# Reshaping a minibinder against CbiX

The surface covered on the target, the cobalamin biosynthesis protein CbiX, consisted mainly of one face of a helix and the exposed edge of a neighboring strand. An 86-residue minibinder laid its β-sheet across both.

Target sequence: MAGRALVLFAHGARDARWREPFDRLRERLAAQQPDVDTRLAFLELMAPDLPGTIADLAANGTQSITIVPVFFGQGGHLRRDLPALVAQCTQAHPALSIRCADAVGEDDAVLDAIAGYCVRQLG

Starting binder: SNRREWRYKLIEFLYRDEDDDDGELDEILVFIFFREDDQGDFEVRIVVLRVKNGEMMTDSVMSMDAERGKAFEFEVKGRRFRVVLN

Predicted complex (target, then binder):
């Protein structure tokens, strides 16, 4: 369905295999939400980056973008860099509705799932 | 060139939204983007982001022209700002 996109935003790494869990996440989301354009973008070291992804979505007729940072913690770089990137994209594409959710590691349900996994490792 | 690229100034403040009345303070980020025009003055775009409960969204966007060395004013969340670009 036209108009809505979800951008998974991840740190990036030099090892190309680093993205594989994020690719699986994107695939699961795309299957669950076939009417949403689901993308993966990186802060650094991997393509595509966030500004390029936002520009491509805008060119393809997207009207609403939700950015979901797939980070456990929010370091100083992410806390400062992400607002600047969002503001940059907003002023470059004023017709877009852009919002950025809290990082997945801040969500209680995500933490519950991780804790459950950790408890299972105890035996 | 430098003249054609967007630069920005950032102003941050905390804001209590009485309409929501949830007791939480929102963080307001005012990005003042500017670049030189052909006359040596400035094209200005102001992006206001609001962070509430960890979620960040655009609060408002404003566009204006500004003369080099002269103040321009705008208002965000009832606060007045006076800015000079050089």
């Amino acid at each position: 369905m036209a108009g809505r996109a979800l951008v998974l935003f991840a740190h990036g790494a030099r090892d190309a295999r680093w993205r594989e869990p994020f690719d699986r996440l994107r695939e699961r989301l795309a299957a669950q939400q076939p009417d949403v354009d689901t993308r993966l973008a990186f802060l650094e070291l991997m393509a595509p980056d966030l500004p390029g992804t936002i520009a491509d979505l805008a060119a393809n007729g997207t009207q609403s973008i939700t950015i979901v940072p797939v980070f456990f913690g929010q370091g100083g770089h992410l806390r400062r860099d992400l607002p600047a990137l969002v503001a940059q994209c907003t002023q470059a594409h004023p017709a877009l509705s852009i919002r950025c959710a809290d990082a997945v590691g801040e969500d209680d349900a995500v933490l519950d799932a991780i804790a459950g996994y950790c408890v299972r490792q105890l035996g | 060139s430098n003249r054609r690229e967007w630069r920005y100034k950032l102003i941050e403040f905390l804001y209590r939204d009485e309409d929501d009345d949830d007791g939480e303070l929102d963080e307001i980020l005012v990005f003042i983007f500017f670049r030189e025009d052909d006359q040596g003055d400035f094209e200005v775009r102001i992006v206001v982001l609001r962070v509430k409960n960890g979620e960040m969204m655009t609060d408002s966007v404003m566009s204006m022209d500004a003369e080099r060395g002269k103040a321009f004013e705008f208002e965000v969340k009832g606060r007045r700002f006076r800015v000079v670009l050089n």

All structures and binding effects here are model predictions, and experiments might show otherwise. Each round made substitutions in the template, the best design up to that point, and was compared with it.

## The edge strand and the sheet face

Round 1 made T58I in the binder's fourth strand, where the threonine rested against target T90. Predicted binding was reduced. The isoleucine kept T90 and reached target I98, while binder L49 lost target A87. That shift may have offset the added nonpolar contact.

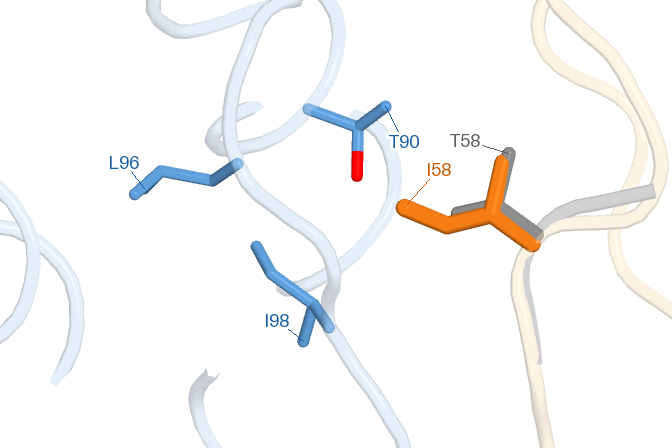
T58I beside target T90, L96 and I98, with the old side chain gray, the new one orange and target residues blue. Here and below, any dashes link polar atoms that lie close in one sampled model; some don't hold up in repeat predictions, and the text doesn't count them.

Round 2 tried N53H at a loop residue that only grazed target D102. Predicted binding was unchanged. The histidine was just as peripheral, probably too exposed to matter.

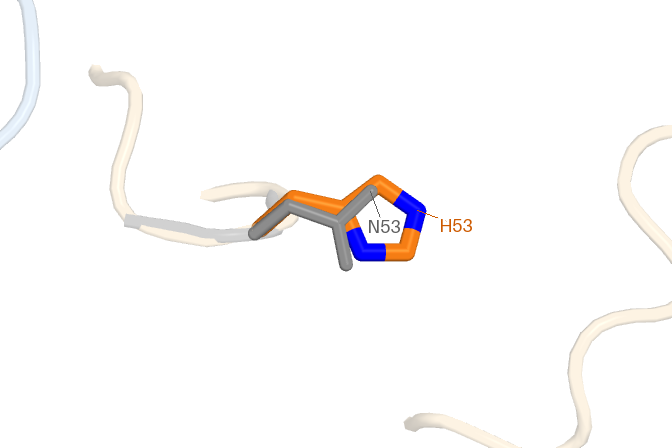
N53H, with no target residue near enough to draw.

In round 3, L49N replaced a third-strand leucine lying against target P83, V86 and A87. The design was about as likely to bind, by the model. The asparagine only brushed P83 and A87, while binder M57 gained target R99, possibly compensating for the thinner nonpolar cover.

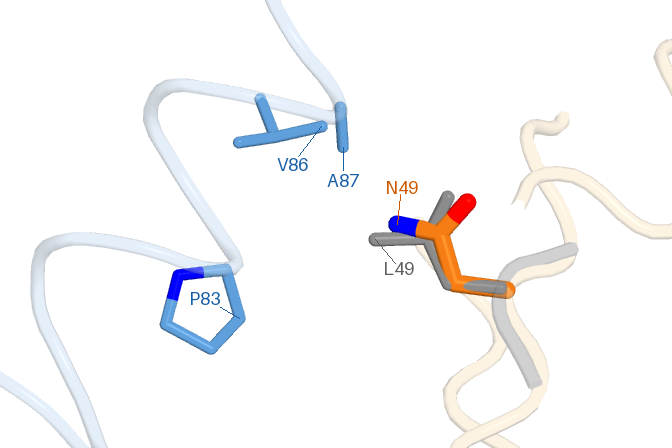
L49N with target P83, V86 and A87.

Round 4 combined F31I/L49V. Binder F31, in the second strand, covered target P83, A84 and A87, next to the patch under L49. The pair was computed to be strongly unfavorable. I31 retained only A87, V49 scarcely reached that alanine, and binder V47 lost target T90. Proline and alanine offer shallow nonpolar surfaces, and two shorter, β-branched side chains probably left them poorly covered. Neither substitution could be blamed alone.

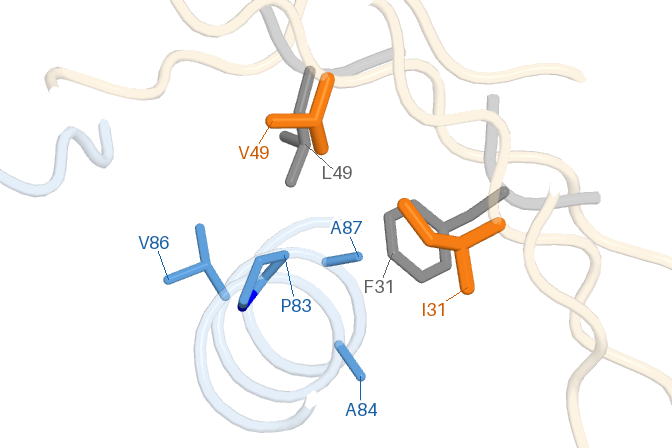
F31I/L49V with target P83, A84, V86 and A87.

Round 5 introduced E55Y, removing a glutamate that lay along target R99 and formed a salt bridge with it. The model saw no appreciable change in binding. The tyrosine settled against target A101 instead, perhaps trading an exposed ion pair for a comparable nonpolar contact.

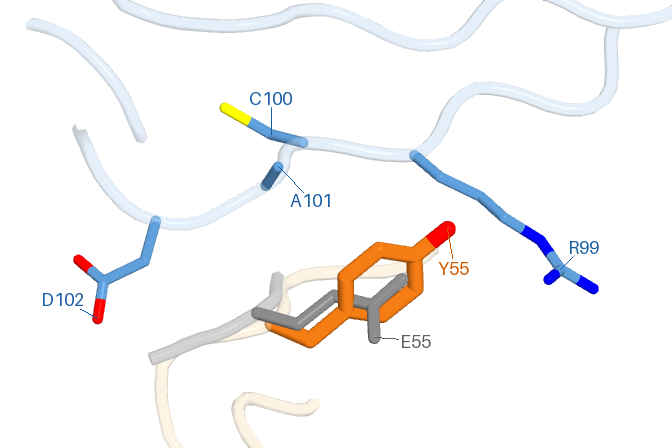
E55Y with target R99, C100, A101 and D102.

## The rim of the sheet

Round 6 paired E27K/M57I. Binder E27 had no persistent partner on the target, and M57 skimmed target I98 and R99. Predicted binding stayed level. K27 remained unengaged, and although I57 sat more closely against R99, the pair brought no evident benefit.

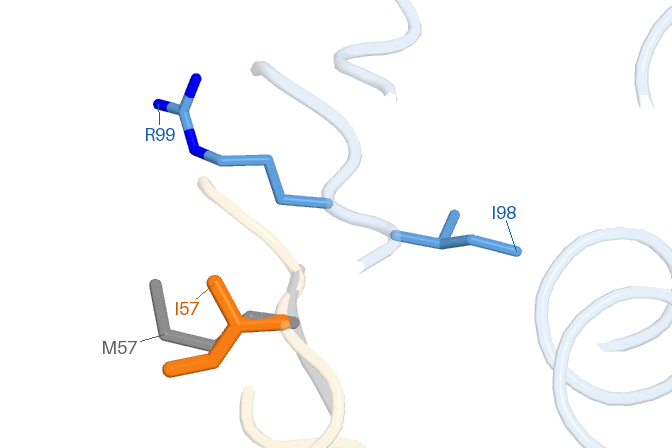
M57I with target I98 and R99.

Round 7 made D22S/D59E, in a loop and the fourth strand, at residues that both lay clear of the target. The pair was computed to be neutral. Neither replacement found a partner, consistent with exchanging polar groups outside the interface.

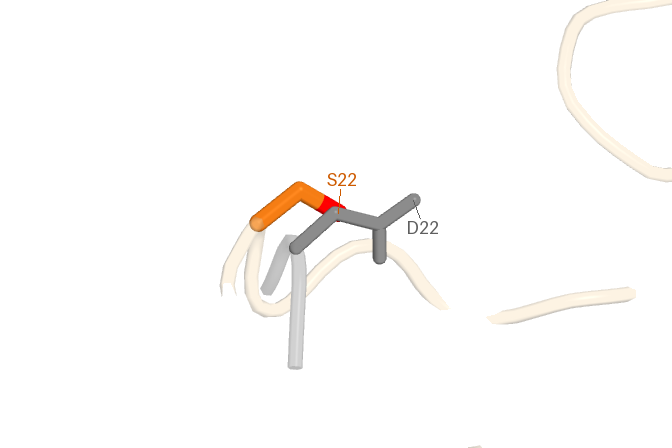
D22S, with no target residue within drawing range.

In round 8, L29F altered the second-strand residue resting on target P83. Predicted binding improved, and this design became the template. The phenylalanine had the same partner, so the gain probably came from a better fit: an aromatic face can stack against a proline ring more broadly than leucine can.

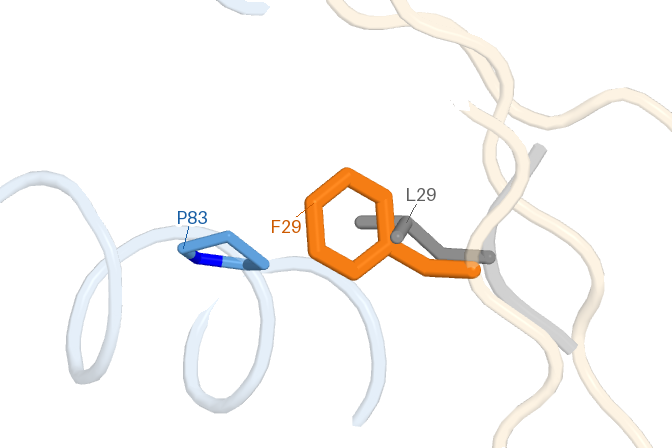
L29F with target P83.

Round 9 tried F29I/T58Y. Binder F29 lay on target P83, while T58 both touched and hydrogen-bonded to target T90 in this template. The design was far less likely to bind, by the model. I29 hardly reached P83. Y58 still touched T90 without the hydrogen bond, but made a backbone hydrogen bond with target I98, and binder M56 gained target L82. Uncovering the proline was a plausible cause, although the tyrosine could also have contributed.

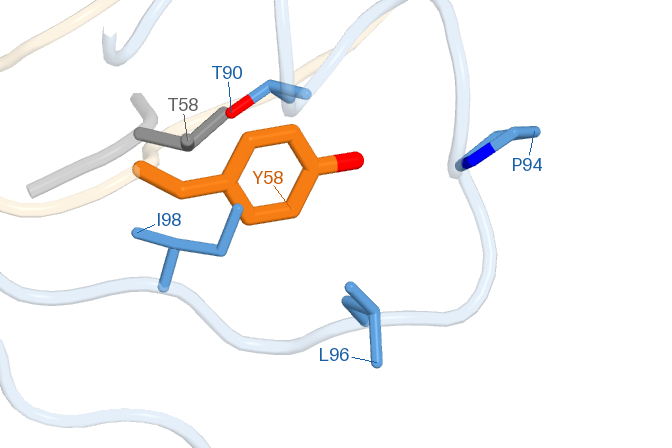
T58Y with target T90, P94, L96 and I98.

Round 10 shortened the acid paired with target R99 through E55D. Predicted binding held steady. The aspartate preserved the salt bridge, and binder M57 gained contact with R99. The long, flexible arginine could presumably accommodate either acid.

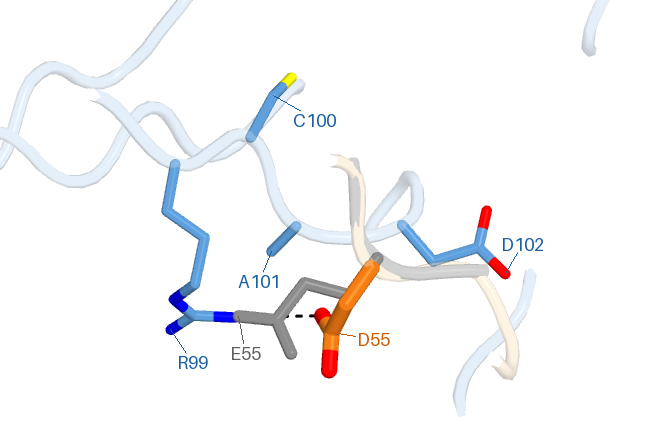
E55D with target R99, C100, A101 and D102.

Round 11 made Y8Q/D22S. Binder Y8, in the first strand, lightly touched target A84, while D22 stood apart from the target. The pair was computed to be favorable, and both substitutions entered the template. Neither new residue made lasting target contact. Elsewhere, binder E55 lay closer along target R99, and binder R45 fitted less snugly against target Q91. These shifts did not explain the gain. The neutral result with D22S in round 7 pointed toward Y8Q, but that substitution was never tested alone.

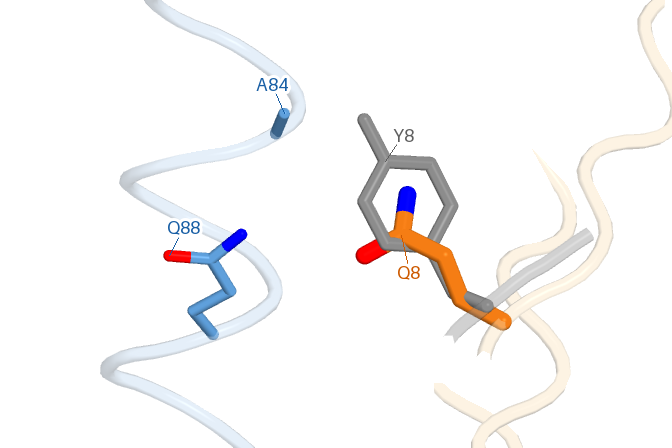
Y8Q with target A84 and Q88.

Round 12 returned to the threonine against target T90 with T58I/S63D; binder S63 had no target partner. This time predicted binding was unchanged. I58 again touched T90 and I98, and D63 stayed free. Binder W6 and R45 settled against target Q91, and R45 also reached target P94, but lost a hydrogen bond to Q91. The difference from round 1 could have reflected the newer template or S63D, and neither round showed a benefit from reaching I98.

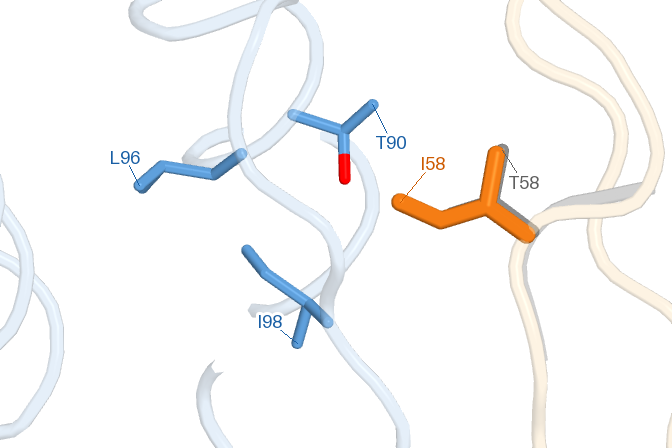
T58I with target T90, L96 and I98.

## The outlying loops

Round 13 placed E18P in a binder loop that made no regular contact with the target. By the model, binding was neither more nor less likely. The proline also stayed away, and binder E55 loosened against target R99. The loop apparently tolerated a more restricted backbone.

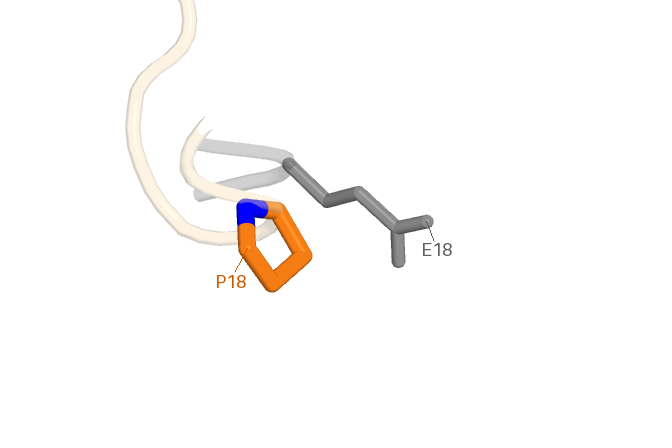
E18P, with no target residue close enough to show.

Round 14 changed the binder's unengaged N-terminal residue with S1H. The substitution was computed to be neutral. The histidine found no partner either, as might be expected at a free chain end.

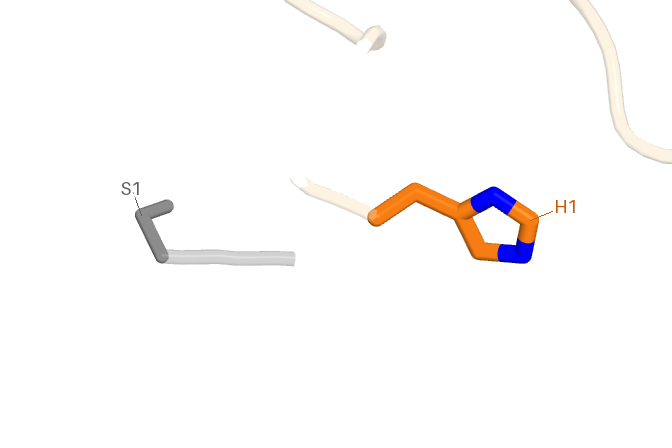
S1H, with the old binder overlaid on the new pose and no target residue near enough to draw.

Round 15 tested K77L, at another loop position off the interface. Predicted binding remained about the same. The leucine did not engage the target, so its nonpolar surface presumably had nothing there to cover.

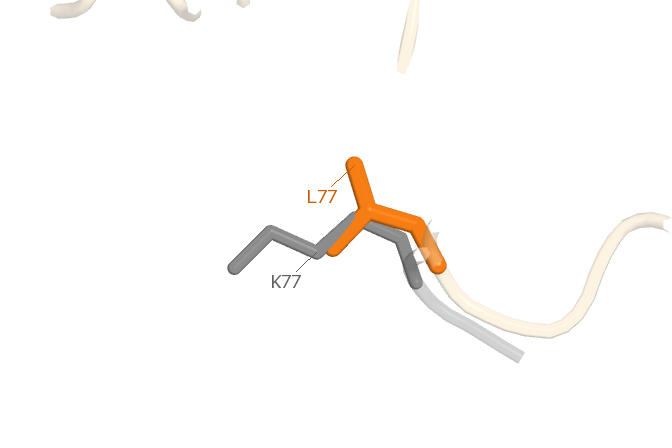
K77L, with no target residue in drawing range.

## Along the target helix and beside its strand

Round 16 combined E27M/M56F. In this template, binder E27 formed a salt bridge with target R79. Binder M56 nestled against target P83, V86 and C100, and its backbone hydrogen-bonded to that of C100. The design was less likely to bind, by the model.

M27 lost the salt bridge, whereas F56 kept the methionine's contacts and added target L82. Binder E55, M57 and R45 gained contact with target A101, R99 and Q91, respectively. However, binder L49 lost target V86 and A87, and the backbone hydrogen bond between binder G54 and target D102 disappeared. The rigid ring may have displaced its neighbors, though its effect could not be separated from that of the lost charge.

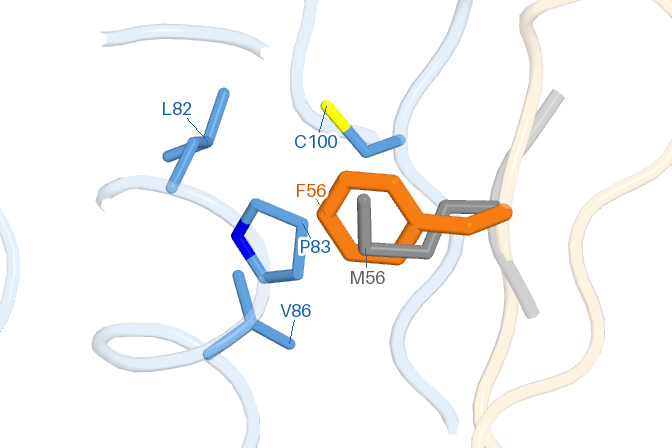
M56F with target L82, P83, V86 and C100.

Round 17 made F31L/N53H, changing the ring over target P83, A84 and A87 and the loop residue grazing target D102. Predicted binding was essentially unchanged. L31 gave up P83 but held both alanines, H53 had no stable contact, and binder E55 eased away from target R99. Compared with round 4, the helix probably stayed adequately covered because binder F29 and L49 were present.

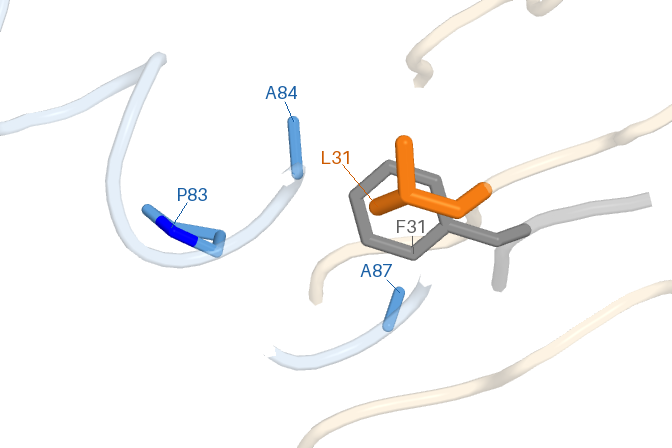
F31L with target P83, A84 and A87.

## The complete interface

The best design came from round 11 and carried Y8Q/D22S/L29F. It was more likely to bind than the starting design, by the model, and its interface was predicted with confidence.

Final binder: SNRREWRQKLIEFLYRDEDDDSGELDEIFVFIFFREDDQGDFEVRIVVLRVKNGEMMTDSVMSMDAERGKAFEFEVKGRRFRVVLN

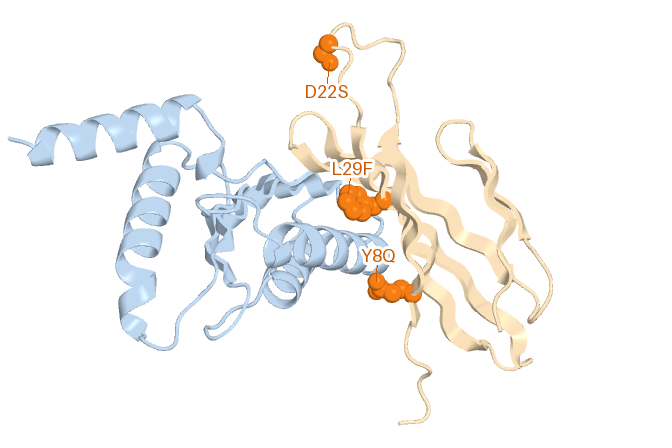
The final complex, with the target pale blue, the binder pale orange and side chains that differ from the start as orange spheres.

The predictions favored broad nonpolar cover of the target helix. The clearest preference was for phenylalanine at binder position 29, against target P83. Binder F31 and L49 extended that cover toward A87, with leucine tolerated at 31 and asparagine at 49 in separate designs. Binder F33 and V47 continued it toward target Q91, to which R45 hydrogen-bonded, although those three positions were never varied.

Along the target strand, the favored design used backbone hydrogen bonds from binder G54 to target D102 and from M56 to C100, with a flexible methionine side chain at 56 and a small threonine at 58 against target T90. Salt bridges joined binder E27 to target R79 and E55 to R99, though position 55 also accepted aspartate or tyrosine. Q8 and S22 were favored as a pair, while other changes to outlying loops made little difference.

The combinations to avoid, according to the predictions, were those that withdrew from P83 with β-branched residues, F31I/L49V and F29I/T58Y, along with E27M/M56F. Extra bulk at binder position 56 or 58 reached more of the target, but no design carrying it improved predicted binding.